# Redesigning an antibody against a HicB family antitoxin

The target is a type II toxin-antitoxin system HicB family antitoxin from Betaproteobacteria.

Target sequence: MVTFMAFVRRQADGSCTVEFPDLPGCVAVAAHPEHAGALAGDELARYLAALTQFGEPIPKPSSNAQLAHDPRRGNAELVAFGIDPRLLGLAHALTYHTL

Starting antibody Fv, with heavy and light chains each numbered sequentially: VH: EVQLQQSGAELVKPGASVKLSCTASGFTFSTPVSHWVKQRPEQGLEWIGRIFIVLGKTKYDPKFQGKATITADTSSNTAYLQLSSLTSEDTAVYYCARGWVLGYWGQGTTLTVSS VL: DIVLTQSQKFMSTSVGDRVSVTCKASQNVGERLAWYQQKPGQSPKALIYSAVYRHSGVPDRFTGSGSGTDFTLTISNVQSEDLAEYFCQQDFSTHYTFGGGTKLEIK

The predicted pose of the binder on its target:
Amino acid sequence: MVTFMAFVRRQADGSCTVEFPDLPGCVAVAAHPEHAGALAGDELARYLAALTQFGEPIPKPSSNAQLAHDPRRGNAELVAFGIDPRLLGLAHALTYHTL
Amino acid sequence: EVQLQQSGAELVKPGASVKLSCTASGFTFSTPVSHWVKQRPEQGLEWIGRIFIVLGKTKYDPKFQGKATITADTSSNTAYLQLSSLTSEDTAVYYCARGWVLGYWGQGTTLTVSS
Amino acid sequence: DIVLTQSQKFMSTSVGDRVSVTCKASQNVGERLAWYQQKPGQSPKALIYSAVYRHSGVPDRFTGSGSGTDFTLTISNVQSEDLAEYFCQQDFSTHYTFGGGTKLEIK
């Protein structure tokens, strides 16, 4: 199980953004907060599957403590997303876990 | 807020090449994938291919392999579609889209290939 | 190639009605099915991803359902601005494909 922390922000219009600081460009925008986990989990899984497909190393995830002091965080909530790396080779069966 | 602005209409001769562009603006974040889609009324929507922008890696529909070349310039947030050896079959509207699930679309670029 | 079949090319309905657009995949695509709306003279607009989830800004009257091979886009309380062509698309394979489209007329 590999865990990536995400910055989660509520927007004024009620939507949520979920950004993975360790994965440049890995961002999800959910119109409804209750869907943010599923959308972000799918975005994470697709991003990691693409890295694996192209033989690129998966970045080592930052700890909660490291990201707590990251200037990009601002007032964002830190949320953990877990993914089983053995499933990344099966792009059509991608799974994730929110912690 | 997010906008994909495509280059203007093109009128070109058979046998020539053309390069279409798609510039993204209004992002507060980067999207990792840019796609190109061809539309002719009789053929509907045809996925040409995509580029994983972070790595510069591409995937094409086999029908467009050798016809289409997709590139990106991350500094200008622009994706490109180059079409070679143009024929009347290449006359279509070409859309760019961003995101793994094609969440953002450009306005389209009309390409006309005529003698 | 994964073929997506939208068996009804044209549909007609009235404001306030409920209409369902269907899409059948030639093989199991799990939940990797999206829906797009294209109004006359406009580019496609994303409606639904992963079979059931609405994109940001899409009204609640648009709902997606199904999994595997059979998928449905349902439009409840149809509005005049829903006059469009609707396309399904699969992203199960690394080679994306689209359905042939369904044109919805509003009386």
């Amino acid at each position: 199980m590999v865990t990536f922390m995400a910055f989660v922000r509520r927007q004024a219009d009620g939507s949520c953004t979920v950004e993975f600081p360790d994965l440049p460009g890995c961002v999800a925008v959910a119109a409804h907060p209750e869907h943010a986990g599923a959308l972000a989990g799918d975005e994470l899984a697709r991003y990691l599957a693409a890295l694996t497909q192209f033989g690129e190393p998966i970045p080592k995830p930052s700890s909660n403590a490291q990201l707590a002091h990251d200037p990009r965080r601002g007032n964002a909530e830190l949320v953990a997303f877990g993914i089983d790396p053995r499933l990344l080779g099966l792009a059509h069966a991608l799974t994730y876990h929110t912690l | 807020e997010v906008q994909l602005q495509q280059s203007g209409a093109e009128l070109v001769k058979p046998g020539a090449s053309v390069k279409l562009s798609c510039t993204a603006s209004g992002f507060t974040f980067s999207t990792p994938v840019s796609h190109w889609v061809k539309q002719r009324p009789e053929q509907g929507l045809e996925w040409i291919g995509r580029i994983f922008i972070v790595l510069g890696k591409t995937k094409y529909d086999p029908k467009f392999q050798g016809k289409a070349t997709i590139t990106a310039d991350t500094s200008s947030n622009t994706a490109y579609l180059q079409l070679s050896s143009l024929t009347s079959e290449d006359t279509a509207v070409y859309y760019c889209a961003r995101g793994w699930v094609l969440g953002y679309w450009g306005q389209g670029t009309t390409l006309t290939v005529s003698s | 190639d994964i073929v997506l079949t939208q068996s009804q090319k044209f549909m007609s309905t009235s404001v306030g009605d409920r209409v369902s657009v269907t899409c059948k995949a030639s093989q199991n695509v799990g939940e990797r099915l999206a829906w797009y709306q294209q109004k006359p003279g406009q580019s496609p607009k994303a409606l639904i991803y992963s079979a059931v989830y609405r994109h940001s800004g899409v009204p609640d009257r648009f709902t997606g359902s199904g999994s595997g091979t059979d998928f449905t886009l349902t439009i409840s309380n149809v509005q005049s601005e829903d006059l469009a062509e609707y396309f399904c698309q699969q992203d199960f394979s690394t080679h994306y494909t689209f359905g042939g489209g369904t044109k919805l007329e509003i009386k």

All structures and binding effects here are computed predictions, with no experimental measurements behind them.

## Step 1: Heavy 55 and light 92

The first swaps put valine in place of heavy Leu55 (CDR-H2) and glycine in place of light Phe92 (CDR-L3). The starting antibody cannot be placed reliably on the target, so their original contacts are unknown.

The predicted outcome is a gain, and this design becomes the baseline. Heavy Val55 rests against target Phe54 and Glu56, while light Gly92 makes no lasting contact. Smaller side chains may let the loops settle, though either swap could be responsible.

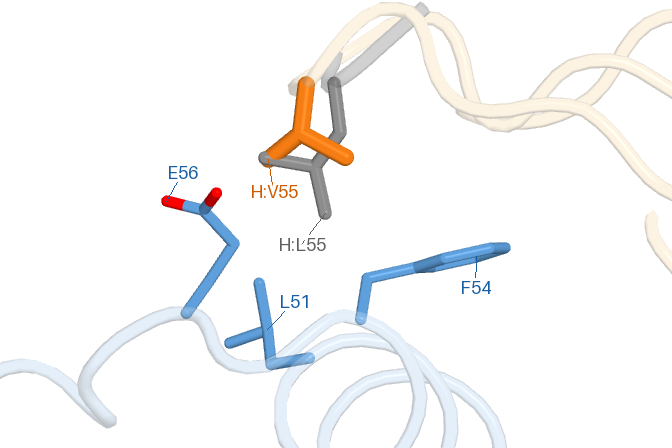
Valine in place of heavy Leu55 near target Leu51, Phe54 and Glu56, with the old side chain gray, the new one orange and target residues blue. These views use one predicted model apiece and draw its polar contacts as dashes; the discussion ignores those that don't recur across predictions.

## Step 2: Light 53 and 91

Methionine goes in place of light Tyr53 (CDR-L2), which lies against target His35 and Leu39. Glutamate goes in place of light Asp91 (CDR-L3), a salt-bridge partner of target Arg46.

These swaps impair predicted binding and are dropped. The model loses a clear binding position. Methionine lacks tyrosine's flat ring, and glutamate keeps the charge but extends its reach, so either could spoil the fit.

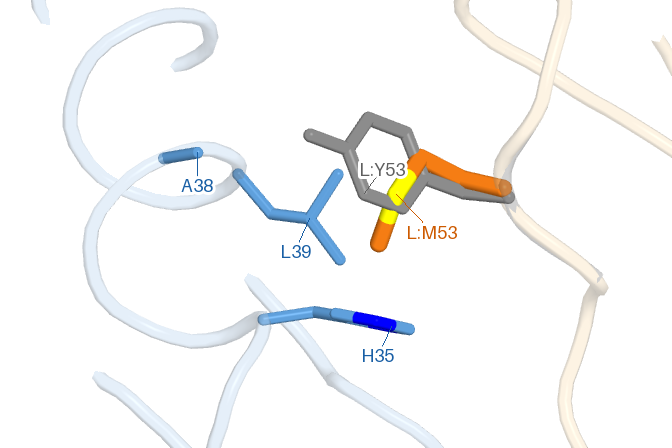
Methionine in place of light Tyr53, overlaid on the earlier pose beside target His35, Ala38 and Leu39.

## Step 3: Light 94

Next comes arginine in place of light Thr94, a CDR-L3 residue with no consistent target contact.

The model expects greatly diminished binding, so threonine stays. The variant has no dependable pose, and the old contacts do not explain why.

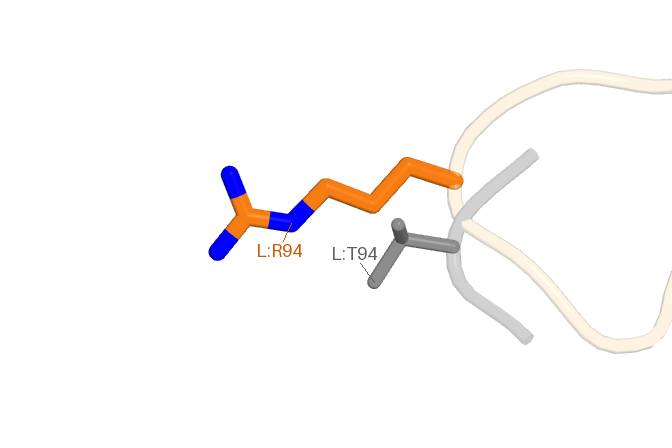
Arginine in place of light Thr94, with no target residue close enough to draw.

## Step 4: Heavy 31 and light 54

Lysine goes in place of heavy Thr31 (CDR-H1), which grazes target Gly25. Leucine goes in place of light Arg54 (CDR-L2), which brushes target Ala31 and His32.

Little effect on affinity is expected, and the baseline stands. Heavy Lys31 hydrogen-bonds to the backbone of target Val27, while light Leu54 has no regular partner. A bond at the rim may add little because water competes for the same groups.

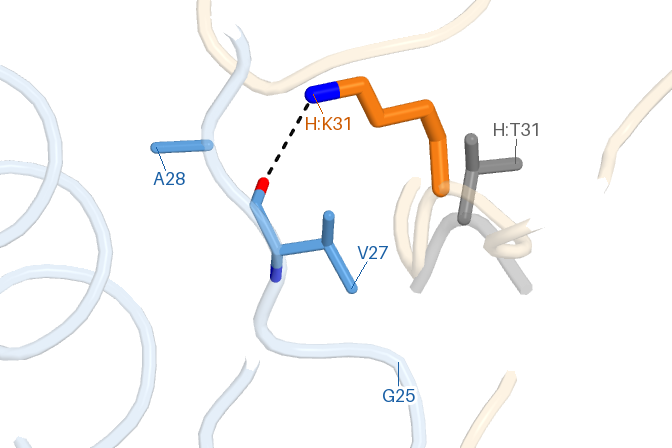
Lysine in place of heavy Thr31, near target Gly25, Val27 and Ala28.

## Step 5: Heavy 55 and light 32

This step puts methionine in place of heavy Val55, the neighbor of target Phe54 and Glu56, and alanine in place of light Arg32 (CDR-L1). That arginine forms a salt bridge with target Asp42 and leans on target Arg46 despite their like charges.

The variant loses a great deal of predicted affinity and is discarded. Its placement becomes uncertain. Alanine may leave a gap along the target helix, or methionine may be too long for valine's spot.

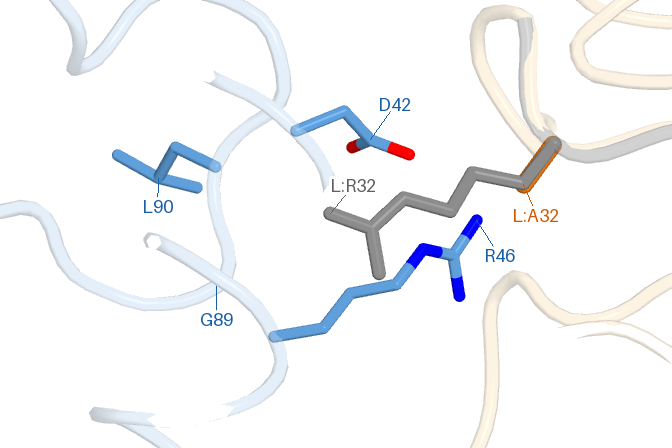
Alanine in place of light Arg32, overlaid on the earlier pose near target Asp42, Arg46, Gly89 and Leu90.

## Step 6: Light 91 and 96

In CDR-L3, proline goes in place of light Asp91 and asparagine in place of light Tyr96. The aspartate pairs with target Arg46, and the tyrosine just reaches it.

The modelled effect is detrimental, so neither is kept. No clear pose emerges. Proline removes the countercharge to target Arg46 and constrains the loop, while asparagine offers less reach; their separate costs are unknown.

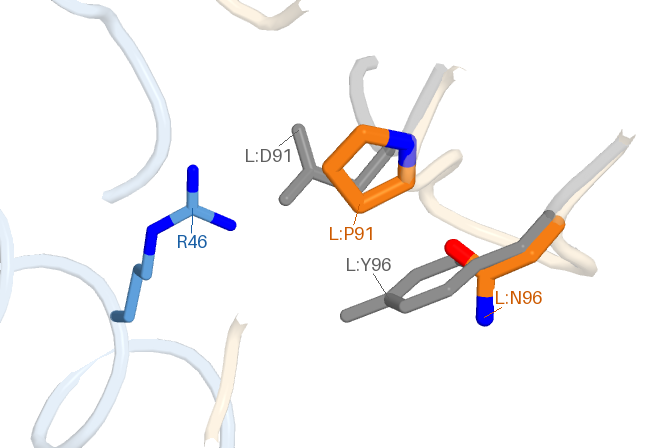
Proline in place of light Asp91 and asparagine in place of light Tyr96, overlaid on the earlier pose beside target Arg46.

## Step 7: Heavy 29

Here glutamine goes in place of heavy Phe29 (CDR-H1), whose ring covers target strand residues Val27 and Val29.

Against the baseline, the predicted outcome is a wash, and phenylalanine stays. Heavy Gln29 only skims target Gly25. Giving up the hydrophobic contact costs so little that this patch is probably peripheral.

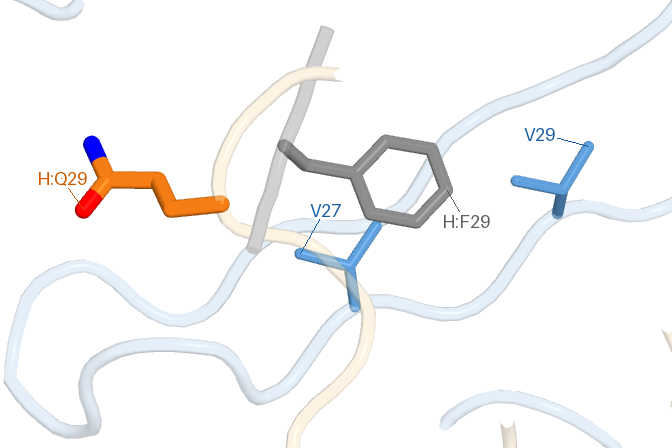
Glutamine in place of heavy Phe29, near target Val27 and Val29.

## Step 8: Heavy 52 and light 32

Glutamine goes in place of heavy Phe52 (CDR-H2), which nestles among target Tyr47, Ala50, Leu51 and Phe54. Serine goes in place of light Arg32, the neighbor of target Asp42 and Arg46.

Together they severely impair predicted binding and are dropped. The antibody no longer docks convincingly. A polar amide seems ill suited to that hydrophobic helix face, but shortening light Arg32 could also account for the loss.

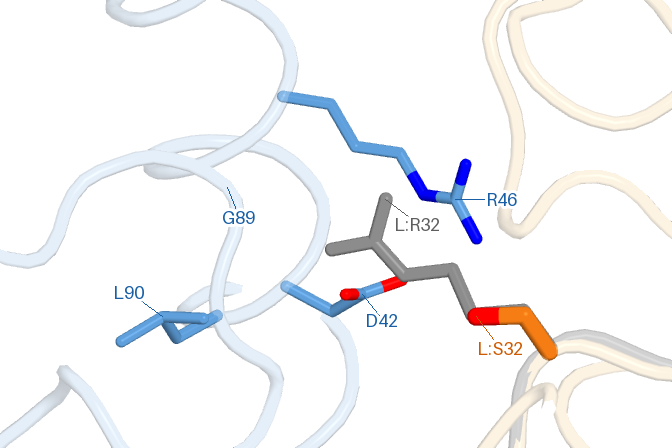
Serine in place of light Arg32, overlaid on the earlier pose near target Asp42, Arg46, Gly89 and Leu90.

## Step 9: Light 92

Tyrosine goes in place of light Gly92, which has no stable contact with the target.

The model expects essentially unaltered binding, so the baseline holds. The new ring meets target His92. There is evidently room for an aromatic side chain, though the contact seems to add little.

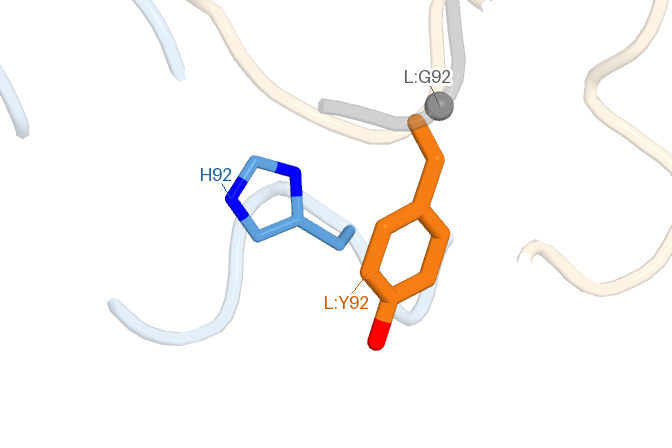
Tyrosine in place of light Gly92, beside target His92.

## Step 10: Heavy 54 and light 92

Proline goes in place of heavy Val54 (CDR-H2), which sits against target Tyr47, along with tyrosine in place of the uninvolved light Gly92.

The expected effect on affinity is beneficial, and both swaps join the baseline. Heavy Pro54 keeps the target Tyr47 contact, while light Tyr92 has no firm partner. Light Tyr49 loses a hydrogen bond to the target Val29 backbone, and light Tyr53 leaves target Leu39.

Since tyrosine alone was neutral, proline is the likelier contributor, perhaps by stiffening the loop against the target's aromatic ring.

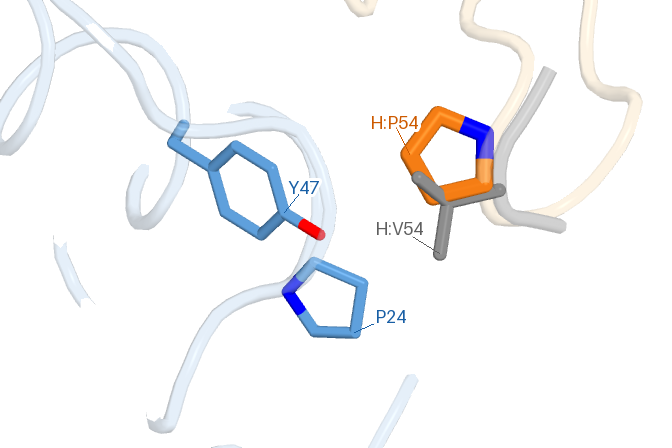
Proline in place of heavy Val54, near target Pro24 and Tyr47.

## Step 11: Heavy 54 and light 53

Now glycine goes in place of heavy Pro54, next to target Tyr47, and isoleucine in place of light Tyr53, next to target His35.

This variant loses predicted affinity by a wide margin and is set aside. It has no settled pose. Glycine removes side-chain contact and loosens the loop, while isoleucine cannot offer histidine a flat ring. Either could matter.

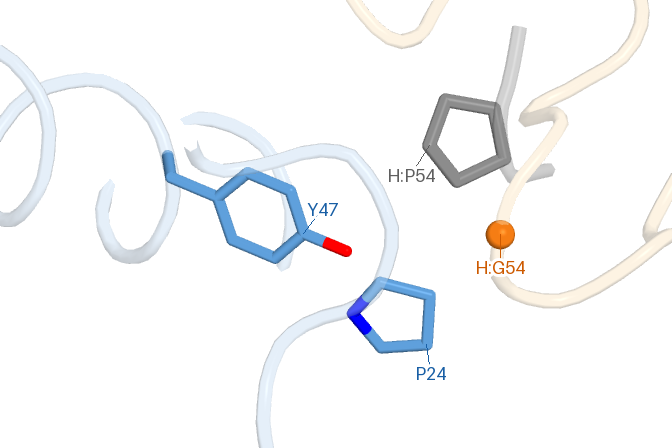
Glycine in place of heavy Pro54, near target Pro24 and Tyr47.

## Step 12: Heavy 58

The swap is alanine in place of heavy Thr58, a CDR-H2 residue in glancing contact with target Phe54.

The modelled effect is strongly favorable, making this the baseline. Yet heavy Ala58 has no persistent target contact, and heavy Trp100 loses a hydrogen bond to target Glu43. The contacts do not explain the gain; a change in how the loop sits is one possibility.

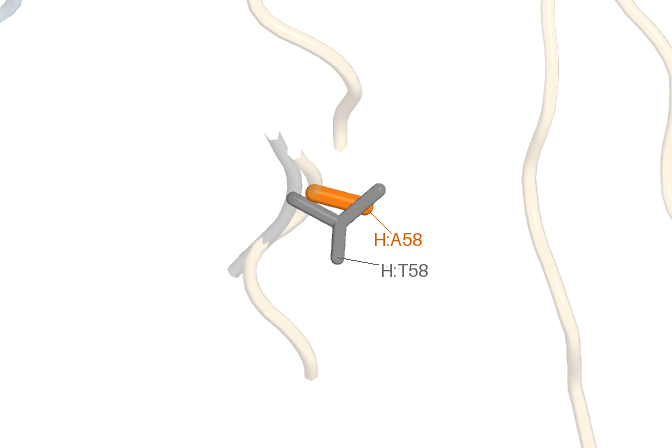
Alanine in place of heavy Thr58, with no target residue near enough to show.

## Step 13: Light 32

Tyrosine goes in place of light Arg32, which still pairs with target Asp42 and lies along target Arg46, and now also hydrogen-bonds to the target Ala91 backbone.

The predicted outcome is roughly a tie, so arginine remains. Light Tyr32 presses against target His92 and hydrogen-bonds to it. These contacts, plus relief from the like charge, may offset the lost salt bridge. A large polar side chain may matter more here than charge.

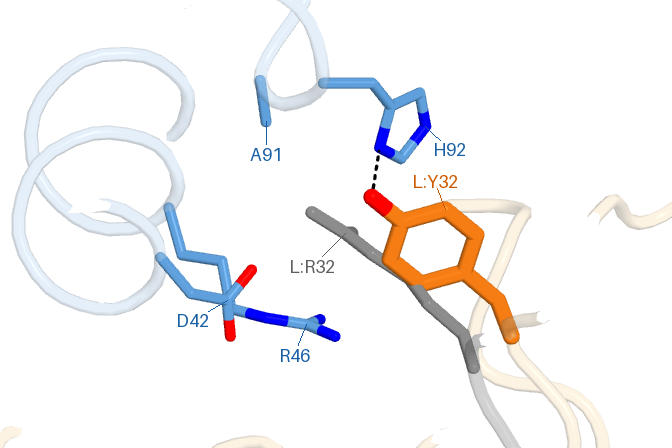
Tyrosine in place of light Arg32, among target Asp42, Arg46, Ala91 and His92.

## Step 14: Heavy 30 and 32

In CDR-H1, proline goes in place of heavy Ser30, which touches target Val27. Valine goes in place of heavy Pro32, which contacts target Gly25 and Tyr47.

The pair improves predicted binding and enters the baseline. Heavy Val32 keeps the same partners, heavy Pro30 only grazes target Gly25, and light Arg32 no longer leans on target Arg46. Relocating the proline may give the loop a more suitable shape, though neither swap is tested alone.

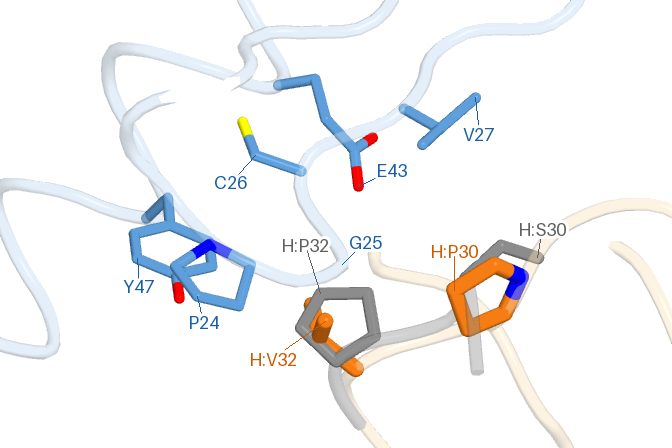
Valine in place of heavy Pro32 and proline in place of heavy Ser30, near target Pro24, Gly25, Cys26, Val27, Glu43 and Tyr47.

## Step 15: Heavy 57

Tryptophan goes in place of heavy Lys57 (CDR-H2), which lies across target Phe54 and forms a salt bridge with target Glu56.

The model expects much weaker binding, so lysine stays. No reliable pose survives. Lysine probably suits this spot because its slim hydrocarbon stem covers the ring while its charged tip reaches the glutamate. Tryptophan is bulky and uncharged.

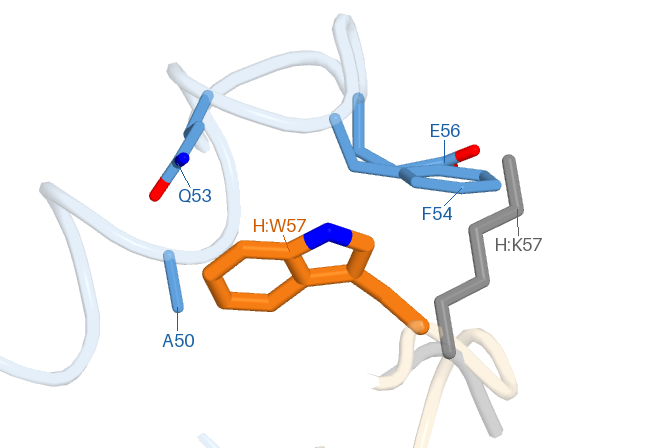
Tryptophan in place of heavy Lys57, near target Ala50, Gln53, Phe54 and Glu56.

## Step 16: Heavy 52 and light 49

Aspartate goes in place of heavy Phe52, amid target Tyr47, Ala50, Leu51 and Phe54. Phenylalanine goes in place of light Tyr49, a framework residue touching target Leu39.

The expected effect on affinity is sharply detrimental, and both are dropped. The model cannot place the variant with confidence. Burying a charge on a hydrophobic patch seems the likelier problem, although the missing tyrosine hydroxyl cannot be ruled out.

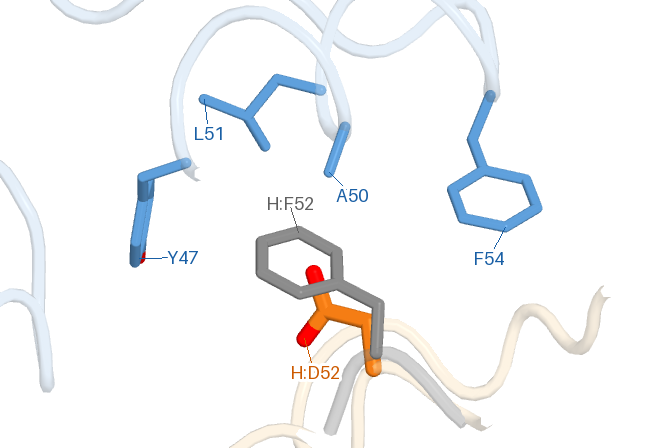
Aspartate in place of heavy Phe52, overlaid on the earlier pose among target Tyr47, Ala50, Leu51 and Phe54.

## Step 17: Heavy 57 and light 49

Tyrosine goes in place of heavy Lys57, the partner of target Phe54 and Glu56, and valine in place of light Tyr49, beside target Leu39.

The variant loses substantial predicted affinity, leaving the baseline unchanged. Heavy Tyr57 still meets target Phe54, but the salt bridge is gone, and light Val49 scarcely reaches target Leu39. Heavy Lys59 also loses target Phe54, while light Arg32 gains contact with target Ala91. The result fits a need for charge at heavy 57, though the smaller valine may share the blame.

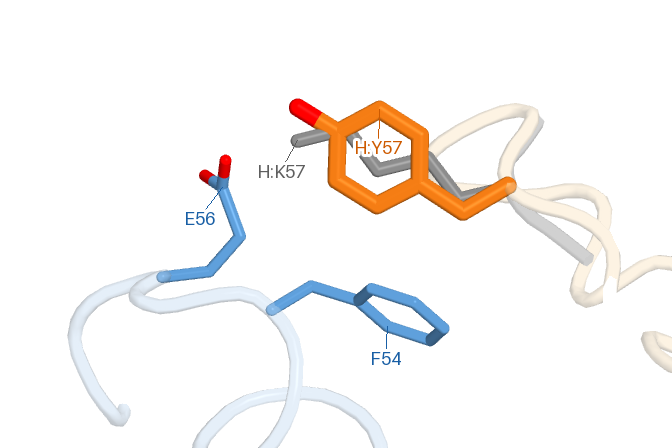
Tyrosine in place of heavy Lys57, beside target Phe54 and Glu56.

## Step 18: Light 94

Arginine goes in place of light Thr94 again, with the threonine now lightly touching target Gln53.

The modelled effect is about neutral, and the swap is not kept. Light Arg94 rests against target Gln53, and heavy Phe29 gains contact with target Val29. The contrast with step 3 suggests that a swap's effect depends on the surrounding design.

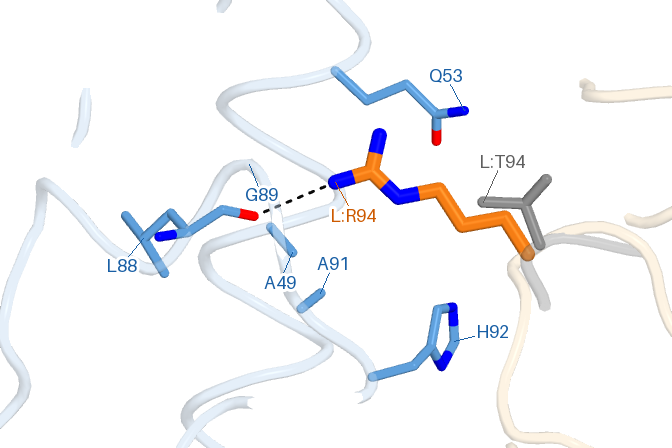
Arginine in place of light Thr94, near target Ala49, Gln53, Leu88, Gly89, Ala91 and His92.

## What this target wants

The best design comes from step 14. It carries heavy Pro30, Val32, Pro54, Val55 and Ala58, plus light Tyr92, and has a confidently modelled interface and far better predicted binding than the start.

Final sequence: VH: EVQLQQSGAELVKPGASVKLSCTASGFTFPTVVSHWVKQRPEQGLEWIGRIFIPVGKAKYDPKFQGKATITADTSSNTAYLQLSSLTSEDTAVYYCARGWVLGYWGQGTTLTVSS VL: DIVLTQSQKFMSTSVGDRVSVTCKASQNVGERLAWYQQKPGQSPKALIYSAVYRHSGVPDRFTGSGSGTDFTLTISNVQSEDLAEYFCQQDYSTHYTFGGGTKLEIK

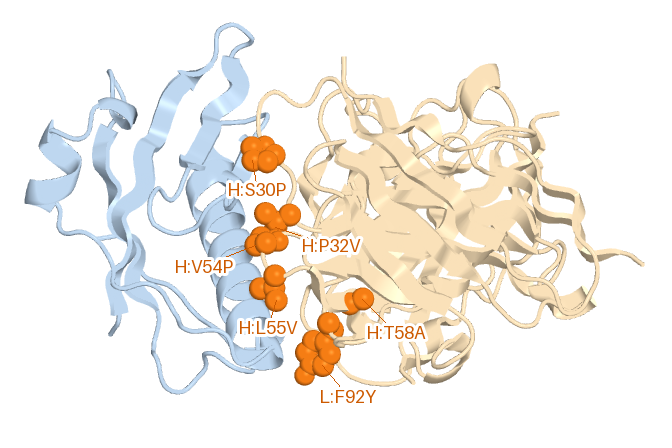
The final complex, with the target pale blue, the antibody pale orange and side chains that differ from the start as orange spheres.

The predictions favor hydrophobic cover for the target helix face bearing Tyr47, Ala50, Leu51 and Phe54. Heavy Phe52 supplies an aromatic ring, heavy Pro54 and Val32 fit compactly against target Tyr47, and heavy Trp100 covers target Arg46 and Ala50. At the end of that face, the model prefers heavy Lys57 spanning target Phe54 and Glu56, with a short valine at heavy 55 and alanine at heavy 58.

On the light chain, the predictions favor Asp91 and Tyr96 as salt-bridge and hydrogen-bond partners for target Arg46. They also favor keeping light Tyr49 and Tyr53 against target Leu39 and His35, and a large side chain, arginine or tyrosine, at light 32. Heavy 29 and light 92 appear more forgiving.

The predictions argue against aromatic replacements for heavy Lys57, polar or charged residues at heavy 52, glycine at heavy 54, small residues at light 32, and replacing light Asp91 or Tyr53. Apart from tryptophan at heavy 57, these warnings come from paired swaps, so the individual culprits remain uncertain.